The target is an Hpt domain-containing protein from Parvularculaceae, and the sequence used here may be just one domain of it. The site is a mostly helical surface, with a nonpolar middle bordered by polar and charged side chains. The starting design is a minibinder of 83 residues.

Target sequence: MTAASAIDFNHLNKYVMGDDTLRDEVLSIFVEQLGMLLEKFDPAIDDYSWKNTAHTLKGAARGVGAWDVGDLCQEAETLTGDVGNKEKARKMLLEALKRKSKDVIEAAQNVVGGREEGLINV

Starting binder: MKDEYEEALEEFEEAVYELLYGDIEKGKKKLKKLFKKFPDVAELMGLRYFEFAADPDADPERVSALYRLFRDYRRERRKKEKQ

Predicted structure:
Amino acid sequence: MTAASAIDFNHLNKYVMGDDTLRDEVLSIFVEQLGMLLEKFDPAIDDYSWKNTAHTLKGAARGVGAWDVGDLCQEAETLTGDVGNKEKARKMLLEALKRKSKDVIEAAQNVVGGREEGLINV
Amino acid sequence: MKDEYEEALEEFEEAVYELLYGDIEKGKKKLKKLFKKFPDVAELMGLRYFEFAADPDADPERVSALYRLFRDYRRERRKKEKQ
């Protein structure tokens, strides 16, 4: 049970094949992209841009083992087309997504020796 | 603009599929070319293709190669931005 961990590191370590340097760099890239994508996630944006942004973040989150973020992004993908109260639903989901993303960023920073590749340098 | 983005998306998806399930060297070559051709789209779409790491049938070595290729691309972009 990973109640304290927002990232499934058993999953991530499988695909970086035990290379801690690659793991740290992948996590650093993910954190950077997460921040950029969250800034583009506007509840009033067109359906294509909304769905594309959600799909992109979903893939990245699942790739690094951030399952909760990925699940929220999958839900976000459905908030297109003829959806009642679409903008309100998007806003509520985005608030939840930002909260989970904060947990993921903290988990990534705790692991990445962050100080070497870190967000501070960006 | 709209056509360029859709073209880039389709080409990246084809190249990633080639890397993961087809000819790995051909896939790597395609991705490197696409990073140069569509640098802004490549940056936005970067980790989107890591979704295949959630696929239990995906070959870890090929997924790792995808991670390394994108990592190398981002390193090069960051060096140029600091210049």

Nothing here is measured: every structure is a computed model, and every effect on binding is a judgment drawn from how the modelled interface scores. Each trial mutates the template, meaning the best design so far, and is compared with it.

The binder meets the target mainly through its fourth and fifth helices. The fourth lies across the target's Phe30, Thr56, Gly59 and Ala60, while the fifth runs from the target's Tyr15 and Met17 past Leu22 to Glu25, Ile29 and Glu32.

Trial 1 is R68E. The binder's Arg68, on the fifth helix, forms a salt bridge with the target's Asp19 and rests against Leu22. The mutation is predicted to weaken binding greatly. The variant has no reliable placement on the target, so its contacts are unknown, but reversing the charge probably turns attraction to Asp19 into repulsion.

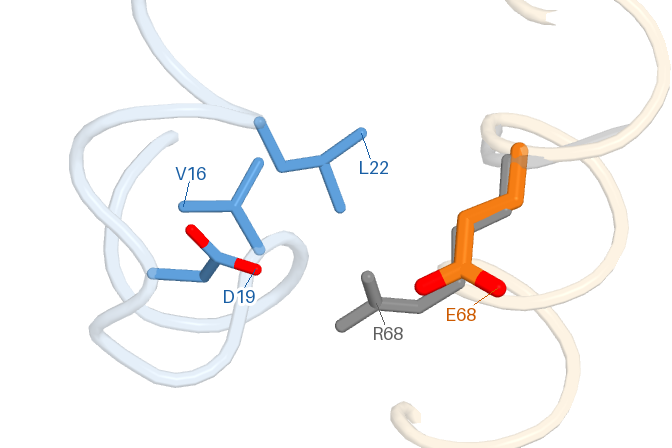
R68E laid onto the template's pose near the target's Val16, Asp19 and Leu22, with the old side chain gray, the new one orange and target residues blue. Each close-up shows one of several predicted models, with close polar atoms joined by dashes; a bond that most other predictions lack is treated as absent in the text.

Trial 2, R48T/A54G, changes the fourth helix. The binder's Arg48 hydrogen-bonds to the target's Asn52 and lies along His55 and Thr56, while the binder's Ala54 touches the target's Trp67. The pair performs about as well as the template in silico and is not kept. Thr48 stays against Thr56 and hydrogen-bonds to the target's Gln33 instead, and Gly54 only grazes the target's His11. One polar contact may be standing in for another.

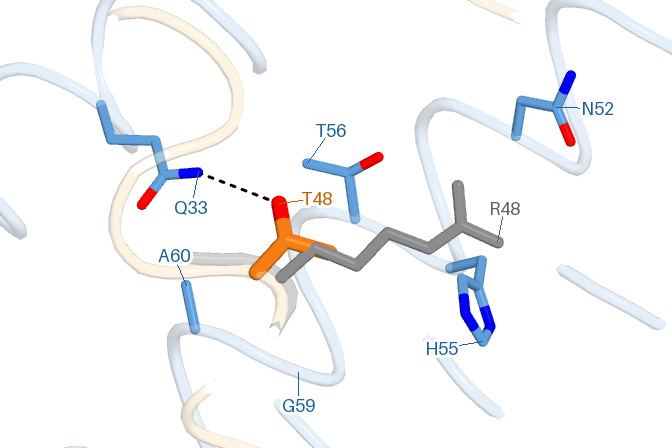
R48T with the target's Gln33, Asn52, His55, Thr56 and Ala60.

In trial 3, V63W replaces a fifth-helix valine that sits against the ring of the target's Tyr15. The calculation strongly disfavors it. No dependable pose emerges, and a plausible explanation is that the large indole cannot fit where a compact valine does.

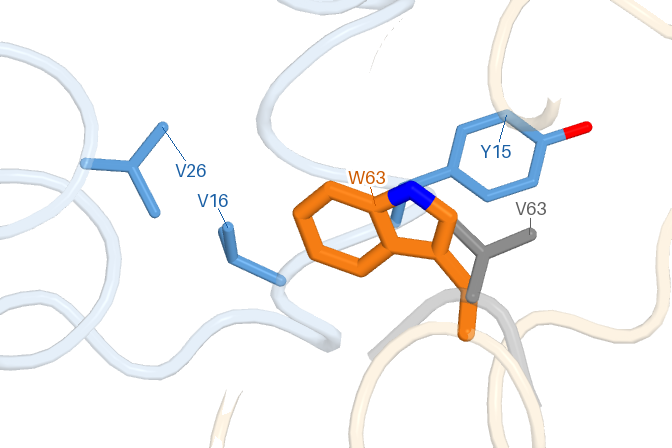
V63W beside the target's Tyr15, Val16 and Val26.

Trial 4 is Y67K. The binder's Tyr67, a turn further along, nestles among the target's Tyr15, Val16, Leu22 and Val26 and hydrogen-bonds to the backbone of Gly63. This mutation is expected to reduce affinity sharply. The model cannot settle on an arrangement for the complex. Lysine would bring a charge into largely nonpolar surroundings, where shedding its water is probably costly.

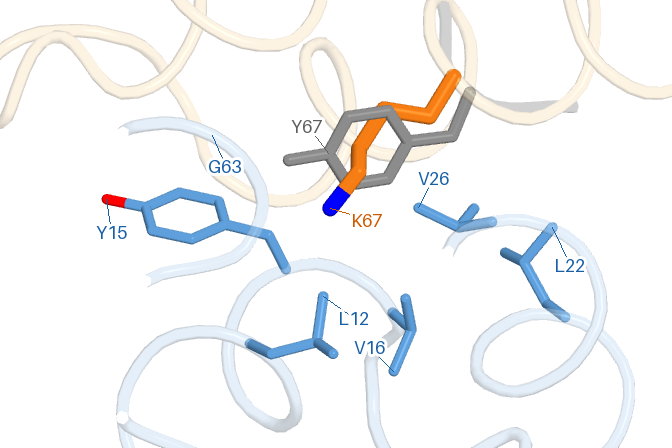
Y67K laid onto the template's pose among the target's Leu12, Tyr15, Val16, Leu22, Val26 and Gly63.

Trial 5, S64E, alters a small fifth-helix residue that lies against Met17 in a target loop. The variant underperforms by a wide margin in silico. Its pose is uncertain, though glutamate may be too long for this spot, and its charge is a poor match for methionine.

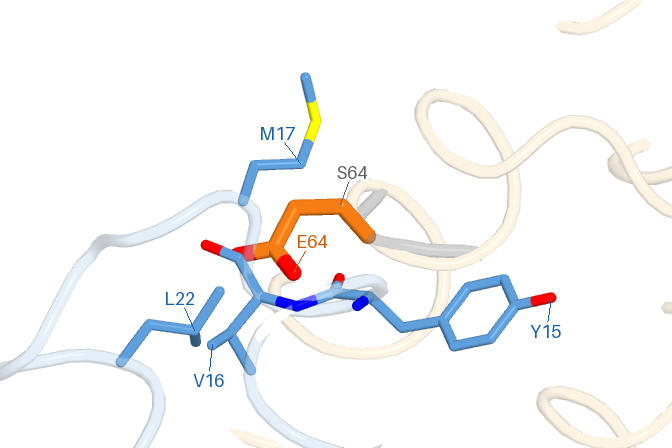
S64E laid onto the template's pose near the target's Tyr15, Val16, Met17 and Leu22.

Trial 6 combines R71Q/R75K. Both of these fifth-helix arginines form salt bridges with the target's Glu25, and Arg71 also leans on Leu22. Together the mutations are predicted to weaken binding, and the complex is too uncertain to read contacts from. Glutamine gives up the charge, while lysine keeps it but lacks arginine's broad, flat hydrogen-bonding group. Either change could loosen the hold on Glu25.

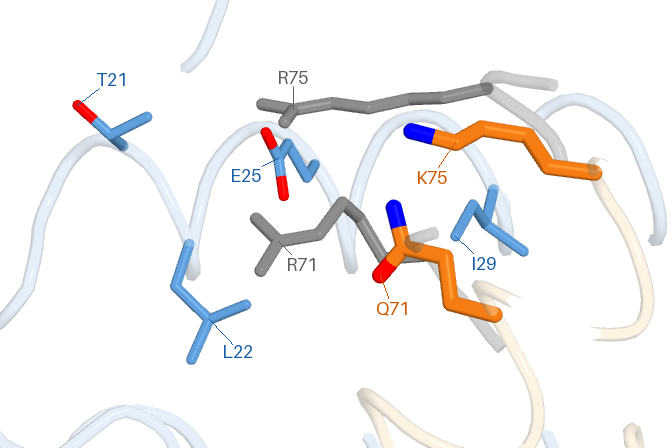
R71Q/R75K near the target's Thr21, Leu22, Glu25 and Ile29.

Trial 7 is L44V, on the third helix, where the binder's Leu44 only brushes the target's Gln33, Lys40 and Thr56. Predicted binding is essentially unchanged, so the template stands. Val44 still skims Gln33 and Thr56, and the binder's Leu47 loses touch with the target's Phe30. Position 44 seems peripheral enough to tolerate a shorter nonpolar side chain.

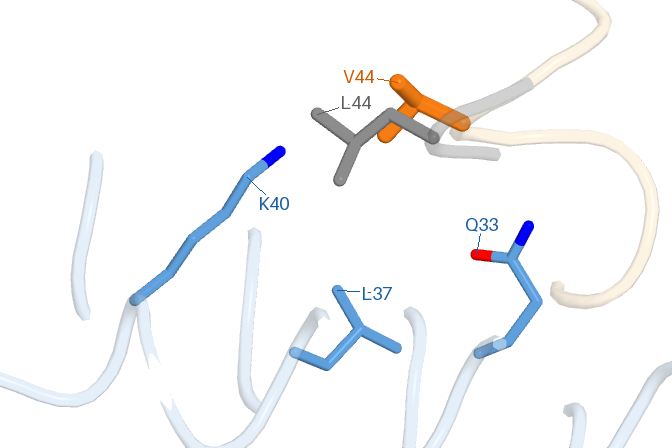
L44V near the target's Gln33, Leu37 and Lys40.

Trial 8, Y67R, returns to the binder tyrosine that sits among the target's Tyr15, Val16, Leu22 and Val26. The calculation disfavors it heavily and finds no trustworthy pose. As with lysine, the likely problem is a positive charge in a greasy patch.

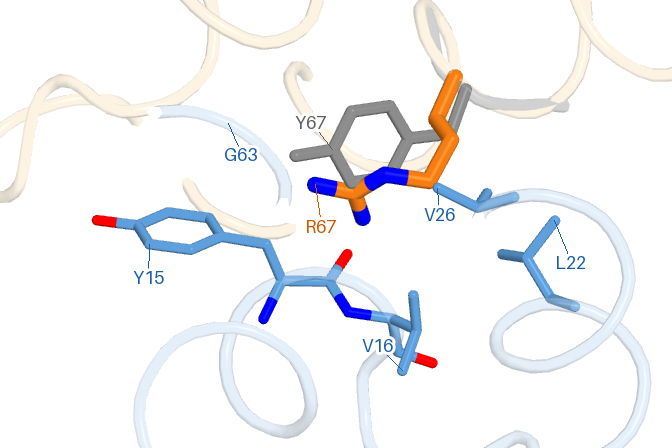
Y67R laid onto the template's pose among the target's Tyr15, Val16, Leu22, Val26 and Gly63.

Trial 9 is L47H/R74N. The binder's Leu47, on the fourth helix, contacts the target's Ile29, Phe30, Gln33 and Ala60, with a backbone hydrogen bond to Ala60. The binder's Arg74, on the fifth, lies over Ile29 and forms a salt bridge with Glu32. The pair is expected to reduce affinity, and its placement is unresolved. Histidine is more polar than leucine, and asparagine is short and uncharged, so lost nonpolar contact, a lost salt bridge or both could be responsible.

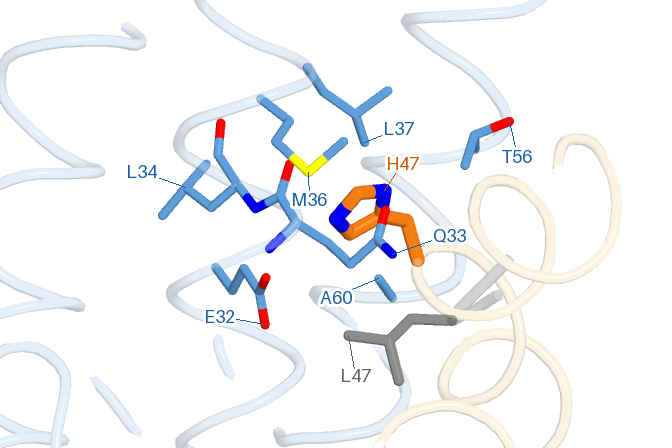
L47H laid onto the template's pose near the target's Glu32, Gln33, Met36, Leu37, Thr56 and Ala60.

Trial 10, A54G/Y67L, trims the binder alanine beside the target's Trp67 and replaces the binder tyrosine that reaches the target's Tyr15, Val16, Leu22, Val26 and Gly63. This variant outperforms the template in silico and takes its place. Gly54 has no lasting target contact, and Leu67 rests against Tyr15. Elsewhere, the binder's Leu44, Met45 and Leu47 gain backbone hydrogen bonds to the target's Gln33.

Unlike lysine and arginine, leucine keeps position 67 uncharged and nonpolar, and its smaller size may let the binder settle differently. A54G was also part of the neutral pair in trial 2, which hints that Y67L matters more, but neither is tested alone.

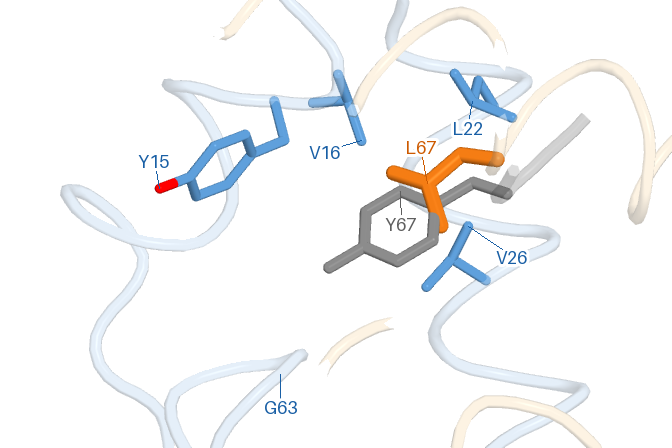
Y67L among the target's Tyr15, Val16, Leu22, Val26 and Gly63.

Trial 11 is G46L/E51Y. The binder's Gly46, in the loop before the fourth helix, makes glancing contact with the target's Gln33, and Glu51, within that helix, lies against the target's Gly59. The calculation disfavors the pair. Leu46 reaches the target's Ile29 and Tyr51 stays on Gly59, but the binder's Leu44 and Met45 lose their backbone bonds to Gln33, and Leu44 parts from Lys40. Added bulk at either position may shift the binder, at a cost that the new nonpolar contact does not repay.

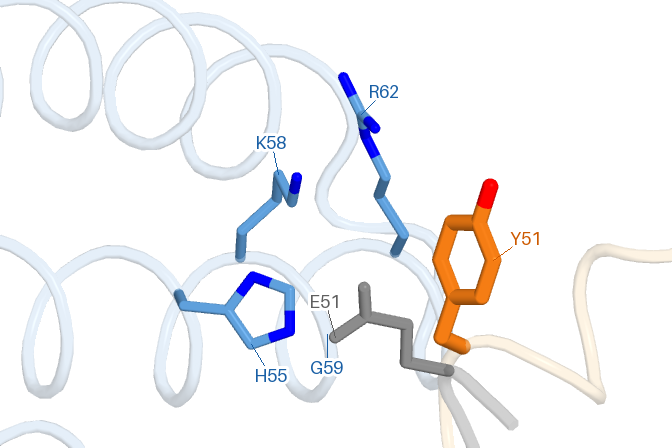
E51Y near the target's His55, Lys58, Gly59 and Arg62.

Trial 12 is E6D/E51G. The binder's Glu6, on the first helix, just reaches the target's Tyr48, and Glu51 again starts against the target's Gly59. The pair is predicted to strengthen binding and becomes the template. Asp6 hydrogen-bonds to Tyr48 and Gly51 makes a backbone-to-backbone hydrogen bond with Gly59, although the binder's Leu44 gives up its bond to Gln33. Glycine facing glycine may let the helices approach closely, and the shorter acid may be better placed for the tyrosine. The credit cannot be divided between them.

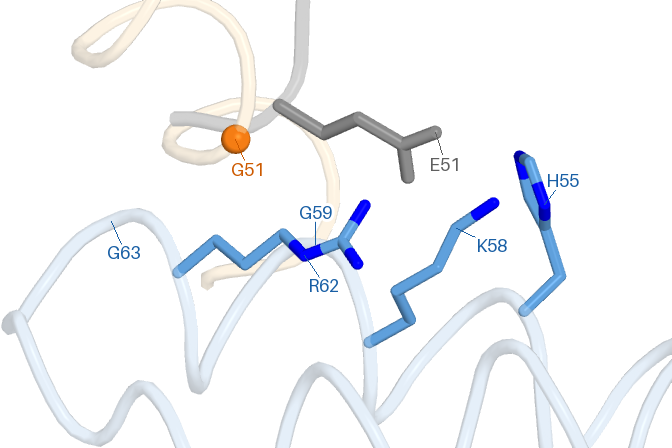
E51G near the target's His55, Lys58, Gly59, Arg62 and Gly63.

Trial 13, F70Y, adds a hydroxyl to a fifth-helix ring that covers the target's Ile29. It is expected to enhance affinity and is carried forward. Tyr70 still covers Ile29 and gains no new partner, while the binder's Tyr5 loses a hydrogen bond to the target's Asn52. The contacts do not explain this gain.

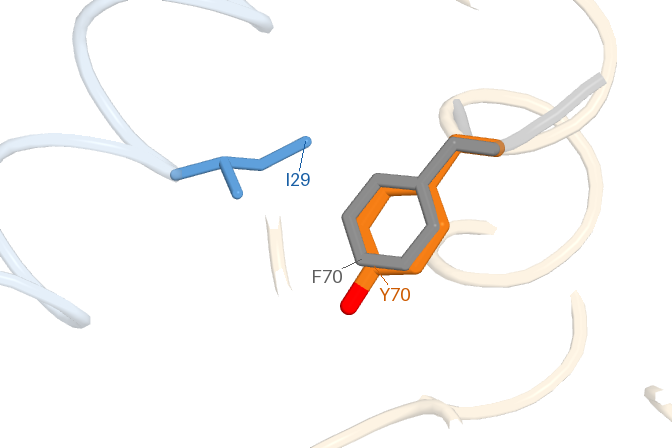
F70Y against the target's Ile29.

Trial 14 is G51T/A53T, on the fourth helix. The binder's Gly51 has its backbone bond with the target's Gly59, and Ala53 both touches the target's Tyr15 and hydrogen-bonds to it through the backbone. The variant underperforms badly in silico. Thr51 touches Gly59 without the bond, and Thr53 only grazes the target's Tyr15 and Gly63. The binder's Phe50 picks up the target's Val26 and Ile29, but the hydrogen bonds from Asp6 to Tyr48 and from Met45 to Gln33 disappear. Threonine branches close to the backbone, so either substitution could pry this helix out of position.

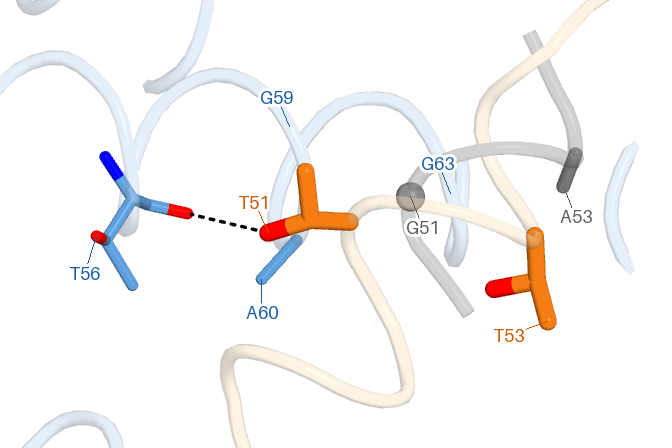
G51T/A53T near the target's Thr56, Gly59, Ala60 and Gly63, with the old binder laid onto the new pose.

Trial 15, R48L/F50I, alters the same helix. In the template, the binder's Arg48 hydrogen-bonds to the target's Asn52 and Thr56, and Phe50 fits among the target's Leu12, Tyr15, Gly63 and Val64. A large weakening of binding is predicted. Leu48 holds no consistent contact, and Ile50 leaves Leu12, Tyr15 and Val64 for Val26, Ile29, Phe30 and Ala60, keeping Gly63. The binder's Leu47 shifts from Ile29 toward Gln33, Leu37 and Thr56, and Met45 loses its bond to Gln33. Leucine cannot make the side-chain hydrogen bonds available to arginine or threonine at position 48, and isoleucine may be unable to fill the ring's space.

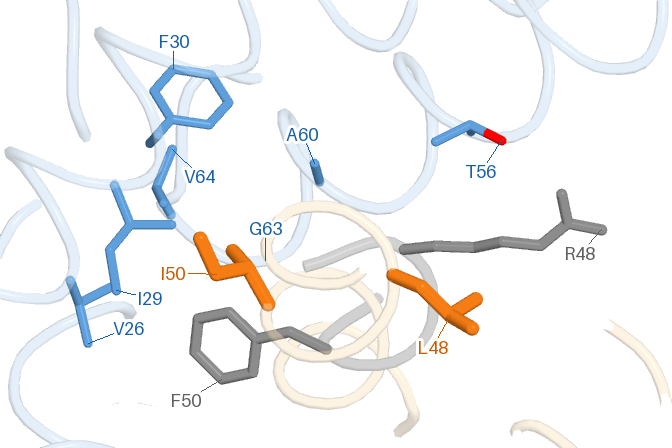
R48L/F50I near the target's Val26, Ile29, Phe30, Thr56, Ala60, Gly63 and Val64.

Trial 16 is K32R/F50I. The binder's Lys32, on the second helix, has no regular contact with the target, while Phe50 sits among the target's Leu12, Tyr15, Gly63 and Val64. The pair is expected to reduce affinity. Arg32 stays clear of the target, and Ile50 makes the same move as before. The binder's Glu43 and Gly46 gain backbone bonds to Gln33 as Met45 loses its own, Leu47 leaves Ile29, and Arg48 loses its bond to Thr56. With position 32 off the interface, F50I is the likelier cause, and the steeper drop in trial 15 suggests an added cost from R48L.

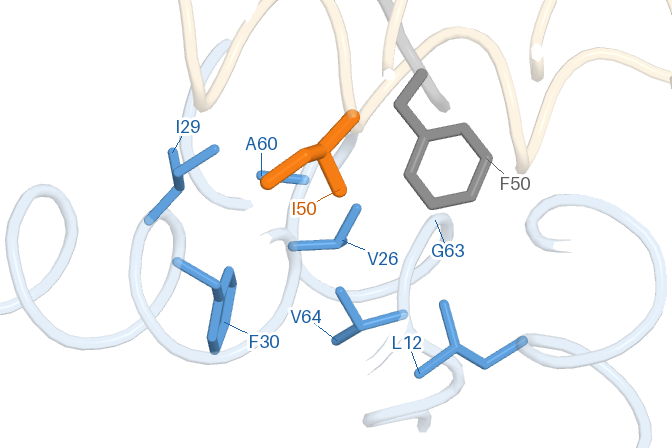
F50I near the target's Leu12, Val26, Ile29, Phe30, Ala60, Gly63 and Val64.

The best design overall is the template from trial 13, carrying E6D/E51G/A54G/Y67L/F70Y. It far outperforms the starting design in silico, and its interface is predicted with confidence.

Final binder: MKDEYDEALEEFEEAVYELLYGDIEKGKKKLKKLFKKFPDVAELMGLRYFGFAGDPDADPERVSALLRLYRDYRRERRKKEKQ

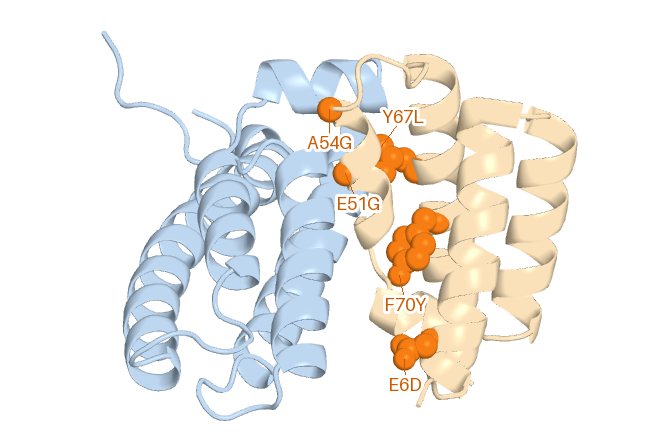
The whole final complex, with the target pale blue, the binder pale orange and side chains that differ from the start as orange spheres.

For this target, the predictions favor a nonpolar center of well-fitted side chains. The binder's Leu47 covers the target's Ile29, Phe30 and Ala60, and Phe50 fits between Leu12, Tyr15, Gly63 and Val64. The binder's Val63 and Leu67 meet the target's Tyr15, and at position 70 tyrosine is preferred to phenylalanine over Ile29. Small residues appear to suit the closest approaches, with the binder's Gly51 facing Gly59, Ala53 facing Tyr15 and Ser64 facing Met17.

Around that center, the predictions favor arginines opposite the target's acids: binder position 68 for Asp19, positions 71 and 75 for Glu25, and position 74 for Glu32. A hydrogen-bonding side chain at 48, Asp6 beside the target's Tyr48 and backbone bonds to its Gln33 complete the modelled interface.

The clearest things to avoid, by these calculations, are an acid at binder position 64 or 68, a positive charge at 67 and a bulky ring at 63. Extra bulk at 46, 51 or 53, histidine at 47, leucine at 48, isoleucine at 50 and replacing the arginines at 71, 74 or 75 also look unfavorable, though these changes were only tested in pairs.